Researcher: The target is a bacterial 2,3-bisphosphoglycerate-dependent phosphoglycerate mutase: MYKLILLRHGESIWEQENRFTGWSDPDLSEKGKEEARHAGDLLKSFHFRFDICYTSYLQRAIKTQYIIAEEMGLLWVPVIKNWRLNERHYGALQGLSKTEITEKYGEEQVMIWRRSYDARPPQISDFDPRFPAHDIRYEGIDASLLSHGESLQDTVNRVLPCWELDVAPVVKQGKTVLIVAHGNSLRALEMHLLQLTPEEIVKVEIPVGKPVIFELDKELKTLKYYFLG

The starting design is an 88-residue minibinder: QDISELNEEKLEELMDEAIEDLLELVENYIENFDDDDDDDDDDDEEFEVESYKMGNKLFVSVDYYNKKDNFKITLQPMYMIDAEDFLN

The predicted pose of the binder on its target:
Amino acid sequence: MYKLILLRHGESIWEQENRFTGWSDPDLSEKGKEEARHAGDLLKSFHFRFDICYTSYLQRAIKTQYIIAEEMGLLWVPVIKNWRLNERHYGALQGLSKTEITEKYGEEQVMIWRRSYDARPPQISDFDPRFPAHDIRYEGIDASLLSHGESLQDTVNRVLPCWELDVAPVVKQGKTVLIVAHGNSLRALEMHLLQLTPEEIVKVEIPVGKPVIFELDKELKTLKYYFLG
Amino acid sequence: QDISELNEEKLEELMDEAIEDLLELVENYIENFDDDDDDDDDDDEEFEVESYKMGNKLFVSVDYYNKKDNFKITLQPMYMIDAEDFLN
């Protein structure tokens, strides 16, 4: 039996301001830091440990991971950052408040983007400063793999290779893995782990700061999963 | 989610199964967490059970809350169902 721990990062400043964040890189709020500390304390109190952590290229997830590791006395554990674990890219919605978006596009259109598996947000152009190819952190990645705005389906397709090629082999070695990532990127992992349909995954909620524990068999099928908090 | 299509007795059976699974999980972690406790105080524990259906899947959410140590565990098993088997 193998263990996988999933954790959504603590609140960021832009989430506190009710803004679509995506691949924008705001810092954790003070509340977000406390949520990370609490998650670390929960894992420690239940005698969990992890042998390796995977996280995204976004500071809110990276810092959440470091705070958890500090609380658990596990700062020495290897950490692998992977861009495939980044949040859903929200295209032209990034940086806008949900109020601004509703005023600009109308409630009906906003509900389509929020509640659909395959609806893409308004796309940015190659010249938009929010296109990831302009950011030095993605310089080593083929620009054709970088997004102008993702549906949830696009996010699932981007995340799954990280699971299949990077994380799953490590779990099969008997290592306990922590993944600290984002609401939609963790939904993508859970869609795979629980074999959910598109209709099912749009209804899944990933709570902030609450560790999710997956117990997996040797073929990485989910035996059970549960939340702490 | 509308669970009215399920036989009431079968739904209770699946909810009881989920509760039993949660109790096993709780036993494995609580005994490791606190050995010196009074073992017969039912007022320190609460359970909440909810269920909902999505297509041919039934999700049962079982919440365990321990008031003494102030922690919560949520187990959410998913069962595959055939609606025709429950609609007789």

Where is the site?

Modeller: It spans the target's C-terminal strand, L223 to L228, with T222 and G229 at either end. Beside it lie helix residues L42, S45 and F46, loop residue H47, and a stretch including L194, Q195, L196 and E200. The starting binder has no reliable pose. All structures here, and all verdicts on whether binding improves, weakens or holds, come from computation rather than measurement.

Researcher: What does Y29->L + L75->D do?

Modeller: It is expected to leave binding about the same. A pose does emerge, with L29 in the binder's first helix against target F46, F48 and Y226, while D75 in its third strand only grazes target K224 to Y226. The starting design remains the parent, the best so far on which each mutant is built.

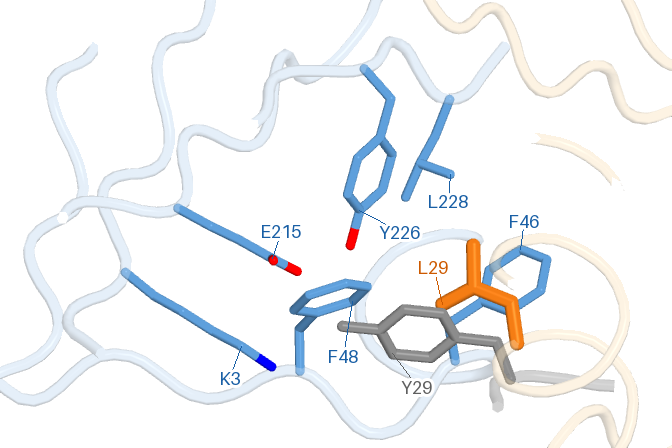
Y29->L near target F46, F48 and Y226, with the old side chain gray, the new one orange and target residues blue. Each close-up shows one of several predicted models, with close polar atoms joined by dashes; the text goes by what most predictions agree on, which may be fewer bonds.

Researcher: And M54->E + T74->A?

Modeller: That pair is expected to hurt. It adds a charge to the binder's first strand and removes a strand-friendly threonine from the third. Neither parent nor mutant docks reliably, so contacts cannot explain the loss.

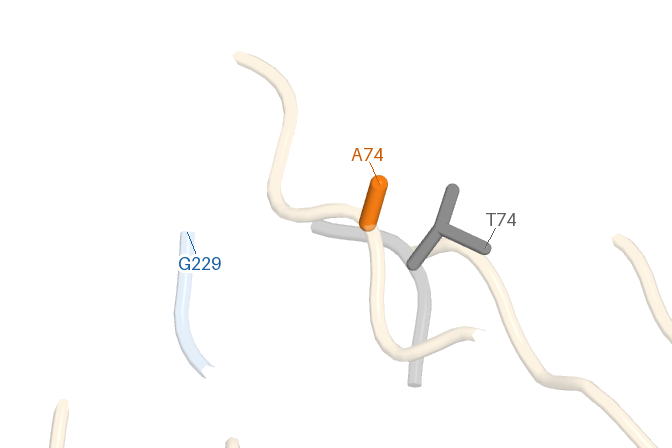
T74->A near target G229, with the old binder superposed on the new pose.

Researcher: What about N32->E in the first helix?

Modeller: It is also expected to hurt. An amide becomes an acid in an already very acidic binder, but there is no dependable pose before or after to show why that matters. The parent stays.

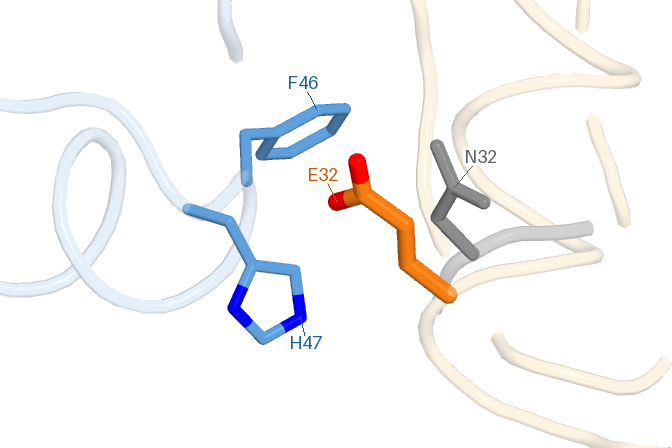
N32->E near target F46 and H47.

Researcher: N28->I, one turn earlier?

Modeller: This replacement is expected to help, and the mutant becomes the parent. Where there was no settled pose, I28 now lies against target F46. Swapping a polar amide for a branched hydrocarbon plausibly gives the helix a better surface for covering that aromatic ring.

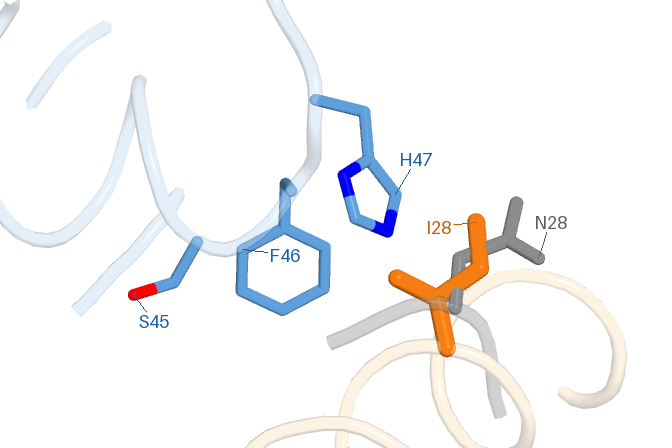
N28->I near target S45, F46 and H47, with the old binder superposed on the new pose.

Researcher: How does Q76->H in the third strand fare?

Modeller: It is expected to help greatly, and is carried forward. Q76 already rests on target Y225 and forms a backbone hydrogen bond with it. H76 keeps both contacts and also reaches target F227, while binder M78 gains a backbone bond to target L223. The flat imidazole probably fits well against the two aromatics, steadying a longer pairing between the strands.

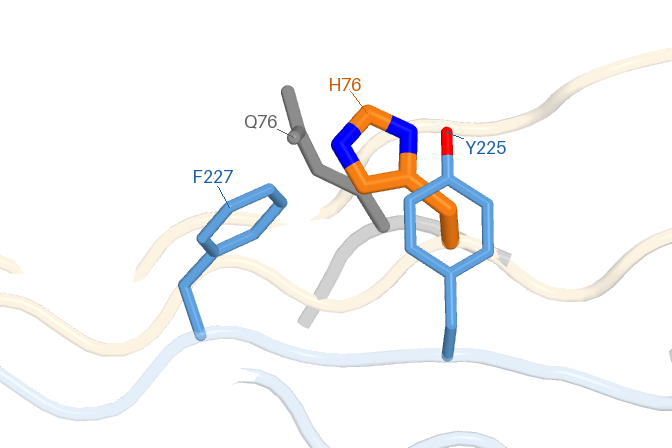
Q76->H beside target Y225 and F227.

Researcher: What happens with F71->W?

Modeller: It is expected to hurt badly. Binder F71, early in the third strand, nestles among target L42, F46, L228 and G229, whereas W71 only brushes F46. The larger ring seems not to fit. New contacts from binder Y29 and N32 to target S45 and H47, respectively, do not compensate, and the parent stays.

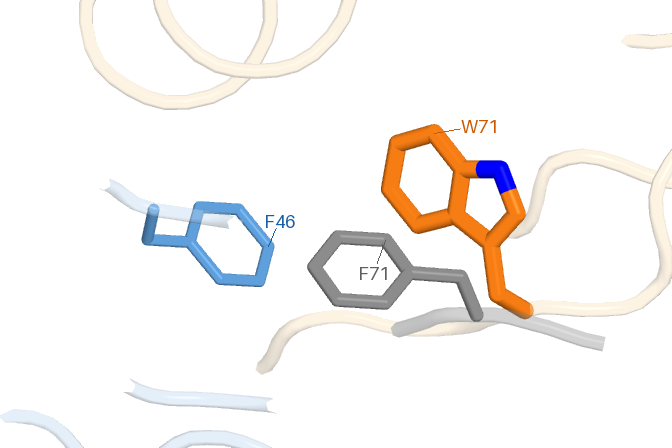
F71->W near target F46, with the old binder superposed on the new pose.

Researcher: And its neighbor, K72->I?

Modeller: That too is expected to hurt a great deal. K72 makes a backbone hydrogen bond to target G229, which I72 scarcely contacts, although binder K57 and M78 pick up packing on target L196 and Y225. Since the lost bond is a main-chain one, the side chain's effect is probably indirect. Lysine's charge may also suit the target's nearby C-terminus.

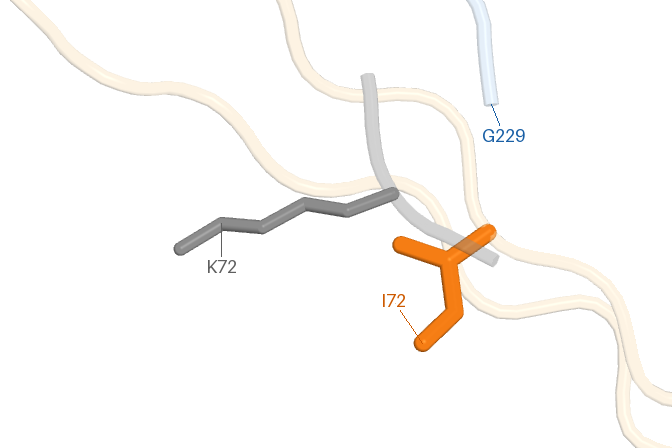
K72->I beside target G229.

Researcher: Suppose we take H76->K?

Modeller: Lysine is expected to hurt severely. The backbone bond to target Y225 and the contact with F227 survive, but side-chain packing on Y225 goes, as does binder N32's contact with target S45. Glutamine and lysine each cover only one of these aromatics, which suggests that histidine's advantage lies in covering both. H76 stays.

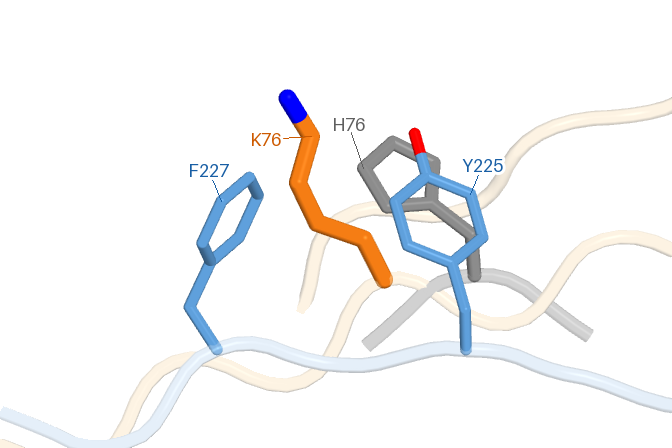
H76->K beside target Y225 and F227.

Researcher: Back in the helix, what of L25->M?

Modeller: Though conservative, it is expected to hurt heavily. L25 bridges target F46 and Y226, and with methionine the binder has no trustworthy pose. Leucine's compact, branched shape may fill that space in a way a flexible, unbranched chain cannot.

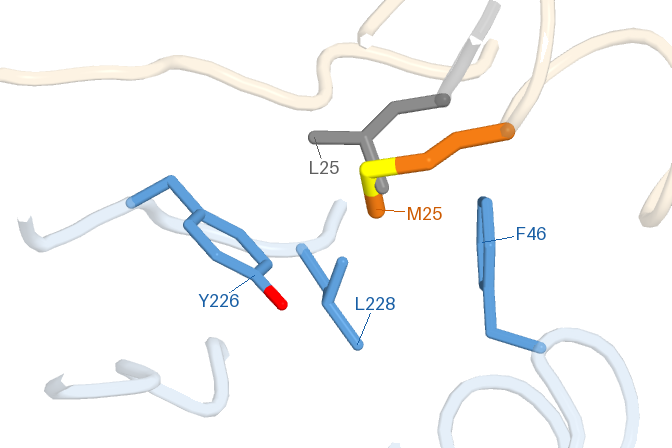
L25->M near target F46, Y226 and L228.

Researcher: What does D21->W do?

Modeller: It is expected to hurt sharply. D21, in the same helix, forms a salt bridge with target K224. Tryptophan lies against K224 and target Y226 but cannot pair with the charge. The added surface apparently fails to repay the lost ion pair, so D21 is kept.

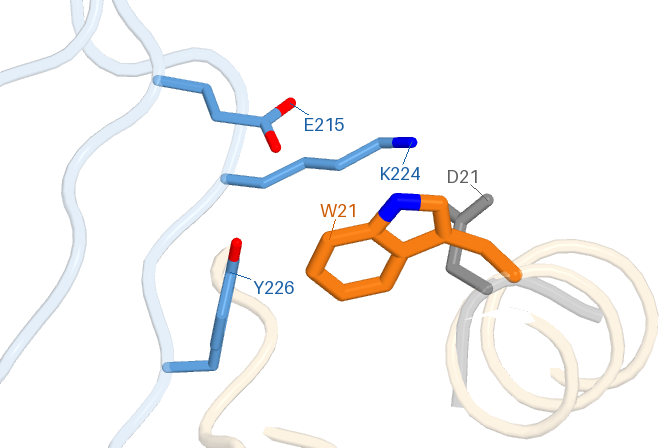
D21->W near target E215, K224 and Y226.

Researcher: And L25->M + M78->K together?

Modeller: The combination is expected to hurt greatly. M25 touches target Y226 but no longer F46. K78 loses methionine's packing on target T222 and its backbone bond to L223. Binder I28 also leaves target F46, and binder F71 leaves target L42 and G229, while binder Y79 gains contact with target Y225. L25->M is damaging alone, so the lysine's share is unclear.

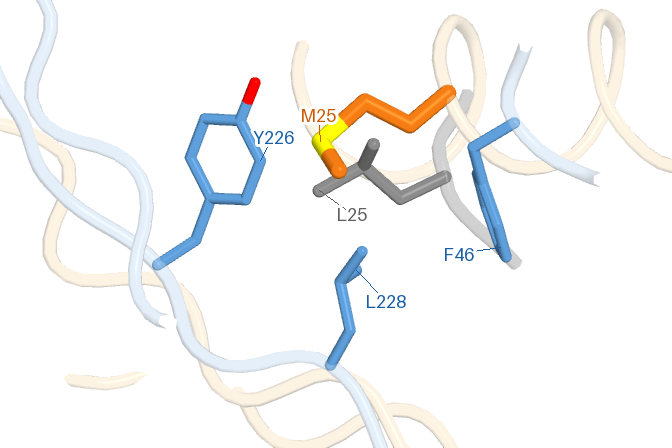
L25->M near target F46, Y226 and L228 in the double mutant.

Researcher: How about K57->S + K72->N?

Modeller: This pair is expected to hurt badly too. In the parent, second-strand K57 just skims target L194 and Q195, and K72 bonds to the backbone of target G229. The mutant has no reliable pose. Removing positive charge from so acidic a binder could matter, but the two effects cannot be separated.

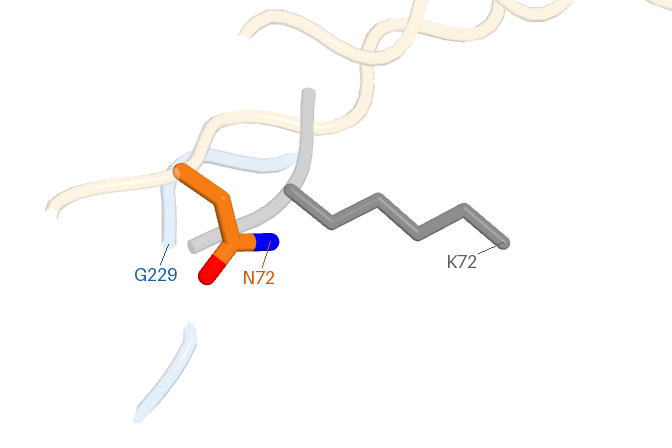
K72->N near target G229.

Researcher: What does F71->H give?

Modeller: Histidine is expected to hurt substantially. Phenylalanine's packing on target L42, F46, L228 and G229 gives way to no clear pose. With a larger ring and a smaller, polar one both faring poorly, this hollow seems to select for size as well as hydrophobicity. F71 stays.

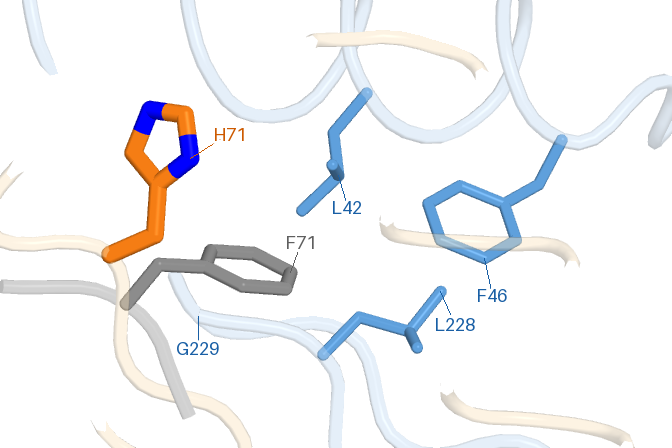
F71->H near target L42, F46, L228 and G229, with the mutant superposed on the parent's pose.

Researcher: And L25->G?

Modeller: Glycine is expected to hurt severely. It removes the side chain spanning target F46 and Y226, and the binder no longer docks convincingly. Beyond the likely cavity, glycine may also loosen the helix.

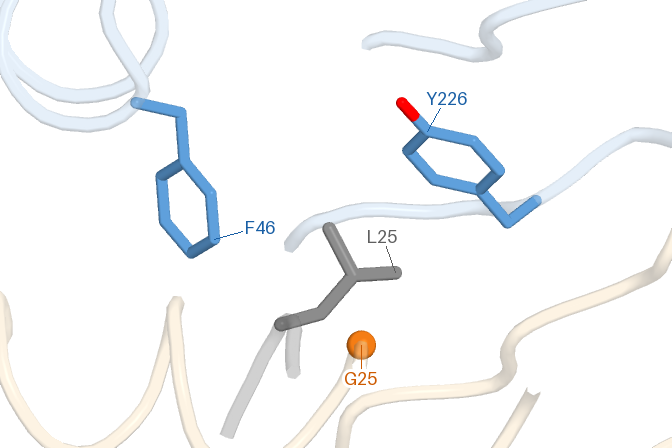
L25->G near target F46 and Y226, with the mutant superposed on the parent's pose.

Researcher: What about F33->Y + L75->M?

Modeller: They are expected to hurt, though more moderately. F33, in a binder loop, sits on target L42 and S45, while Y33 makes no lasting contact. M75 touches target Y226 as leucine does. Binder I28 gains target H47, but binder F71 loses target L42, F46 and G229. The added hydroxyl may disturb that hydrophobic corner, though neither replacement is isolated. The parent stays.

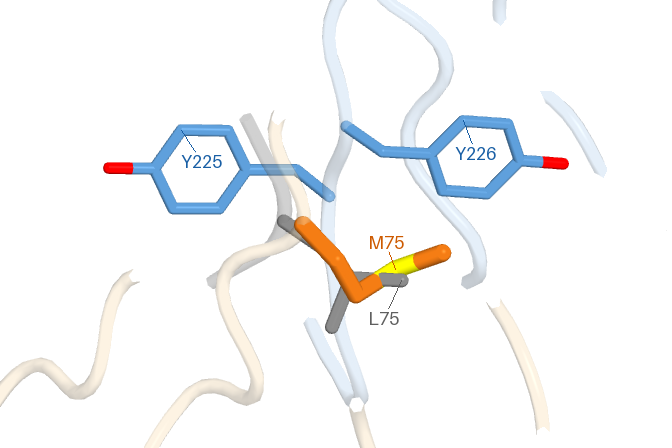
L75->M beside target Y225 and Y226.

Researcher: How does I73->V fare?

Modeller: It is expected to hurt a lot. I73 reaches from the third strand to target F46 and L228, and with valine no dependable pose remains. Valine suits strands well, so the likelier problem is that it is one carbon short of filling the space.

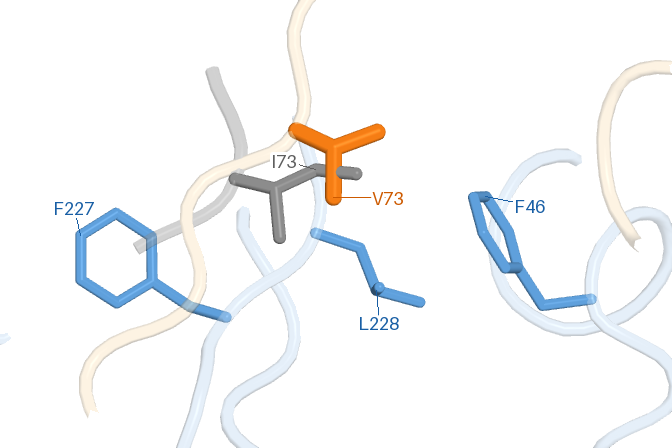
I73->V near target F46, F227 and L228.

Researcher: And L25->F + K72->H?

Modeller: That mutant is expected to hurt greatly, so the parent stands. The contacts do not explain it. F25 keeps target F46 and Y226 and adds F48, H72 keeps the backbone bond to target G229, and binder K57 gains packing on target L194. Crowding or the lost charge might be responsible, and more contacts need not mean a better fit.

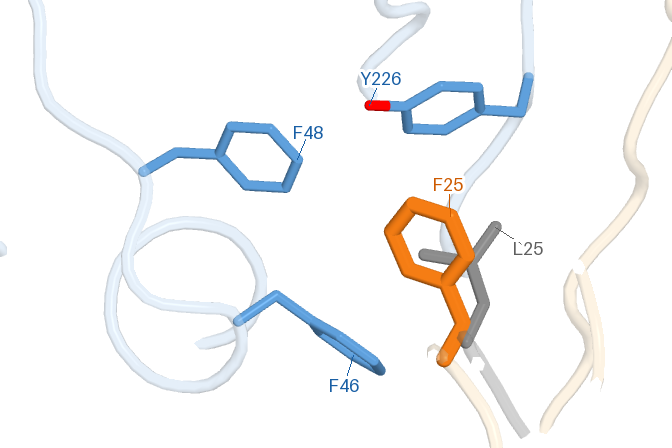
L25->F near target F46, F48 and Y226.

Researcher: What does N32->E + P77->V do?

Modeller: It is expected to help, and is kept. N32 rests on target S45 and hydrogen-bonds to its backbone. E32 still rests there but bonds to target H47 instead. V77, like the proline, hardly touches target L223 and K224, so any benefit may be internal, since valine restores a backbone NH and favors a regular strand. N32->E alone is unfavorable in the starting design, so either the changed background or the valine could make the difference.

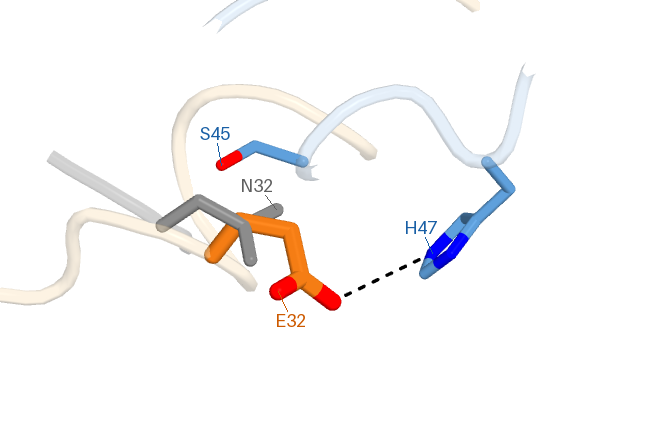
N32->E beside target S45 and H47 in the double mutant.

Researcher: Which design is best overall?

Modeller: That last mutant, which carries N28->I + N32->E + Q76->H + P77->V. It has a confidently modelled interface and is predicted to bind far better than the start: QDISELNEEKLEELMDEAIEDLLELVEIYIEEFDDDDDDDDDDDEEFEVESYKMGNKLFVSVDYYNKKDNFKITLHVMYMIDAEDFLN

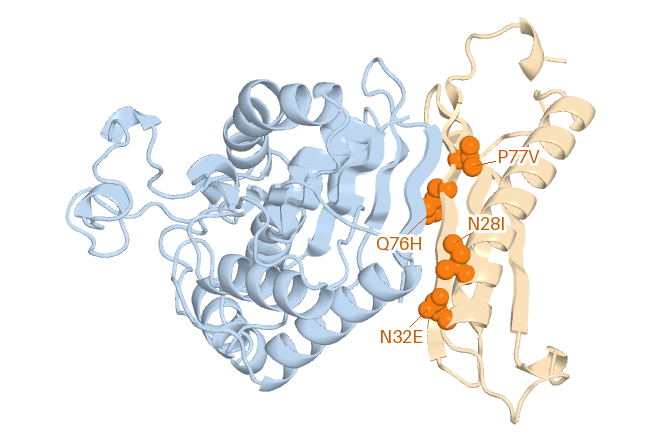
The final complex, with the target pale blue, the binder pale orange and side chains that differ from the start as orange spheres.

Researcher: So what does this target want from a binder?

Modeller: The predictions favor a strand that pairs with the target's C-terminal strand, with backbone bonds from binder K72, T74, H76 and M78 to target G229, F227, Y225 and L223. On one face, binder H76 covers target Y225 and F227, supported by binder F59 and T74, and histidine does better there than glutamine or lysine.

On the other face, they favor closely fitted hydrophobic side chains. Binder L25, I28, Y29, F71 and I73 surround target F46, while binder L25 and L75 meet target Y226. Polar contacts line the edges: binder D21 with target K224, binder E32 with target H47, and binder K57 with target Q195 and E200.

The predictions disfavor reshaping L25, F71 or I73, even conservatively, trading the D21 salt bridge for bulk, or replacing K72, since every mutant lacking that lysine fares poorly. Proline within the pairing strand may also be worth avoiding, though its removal is never assessed alone.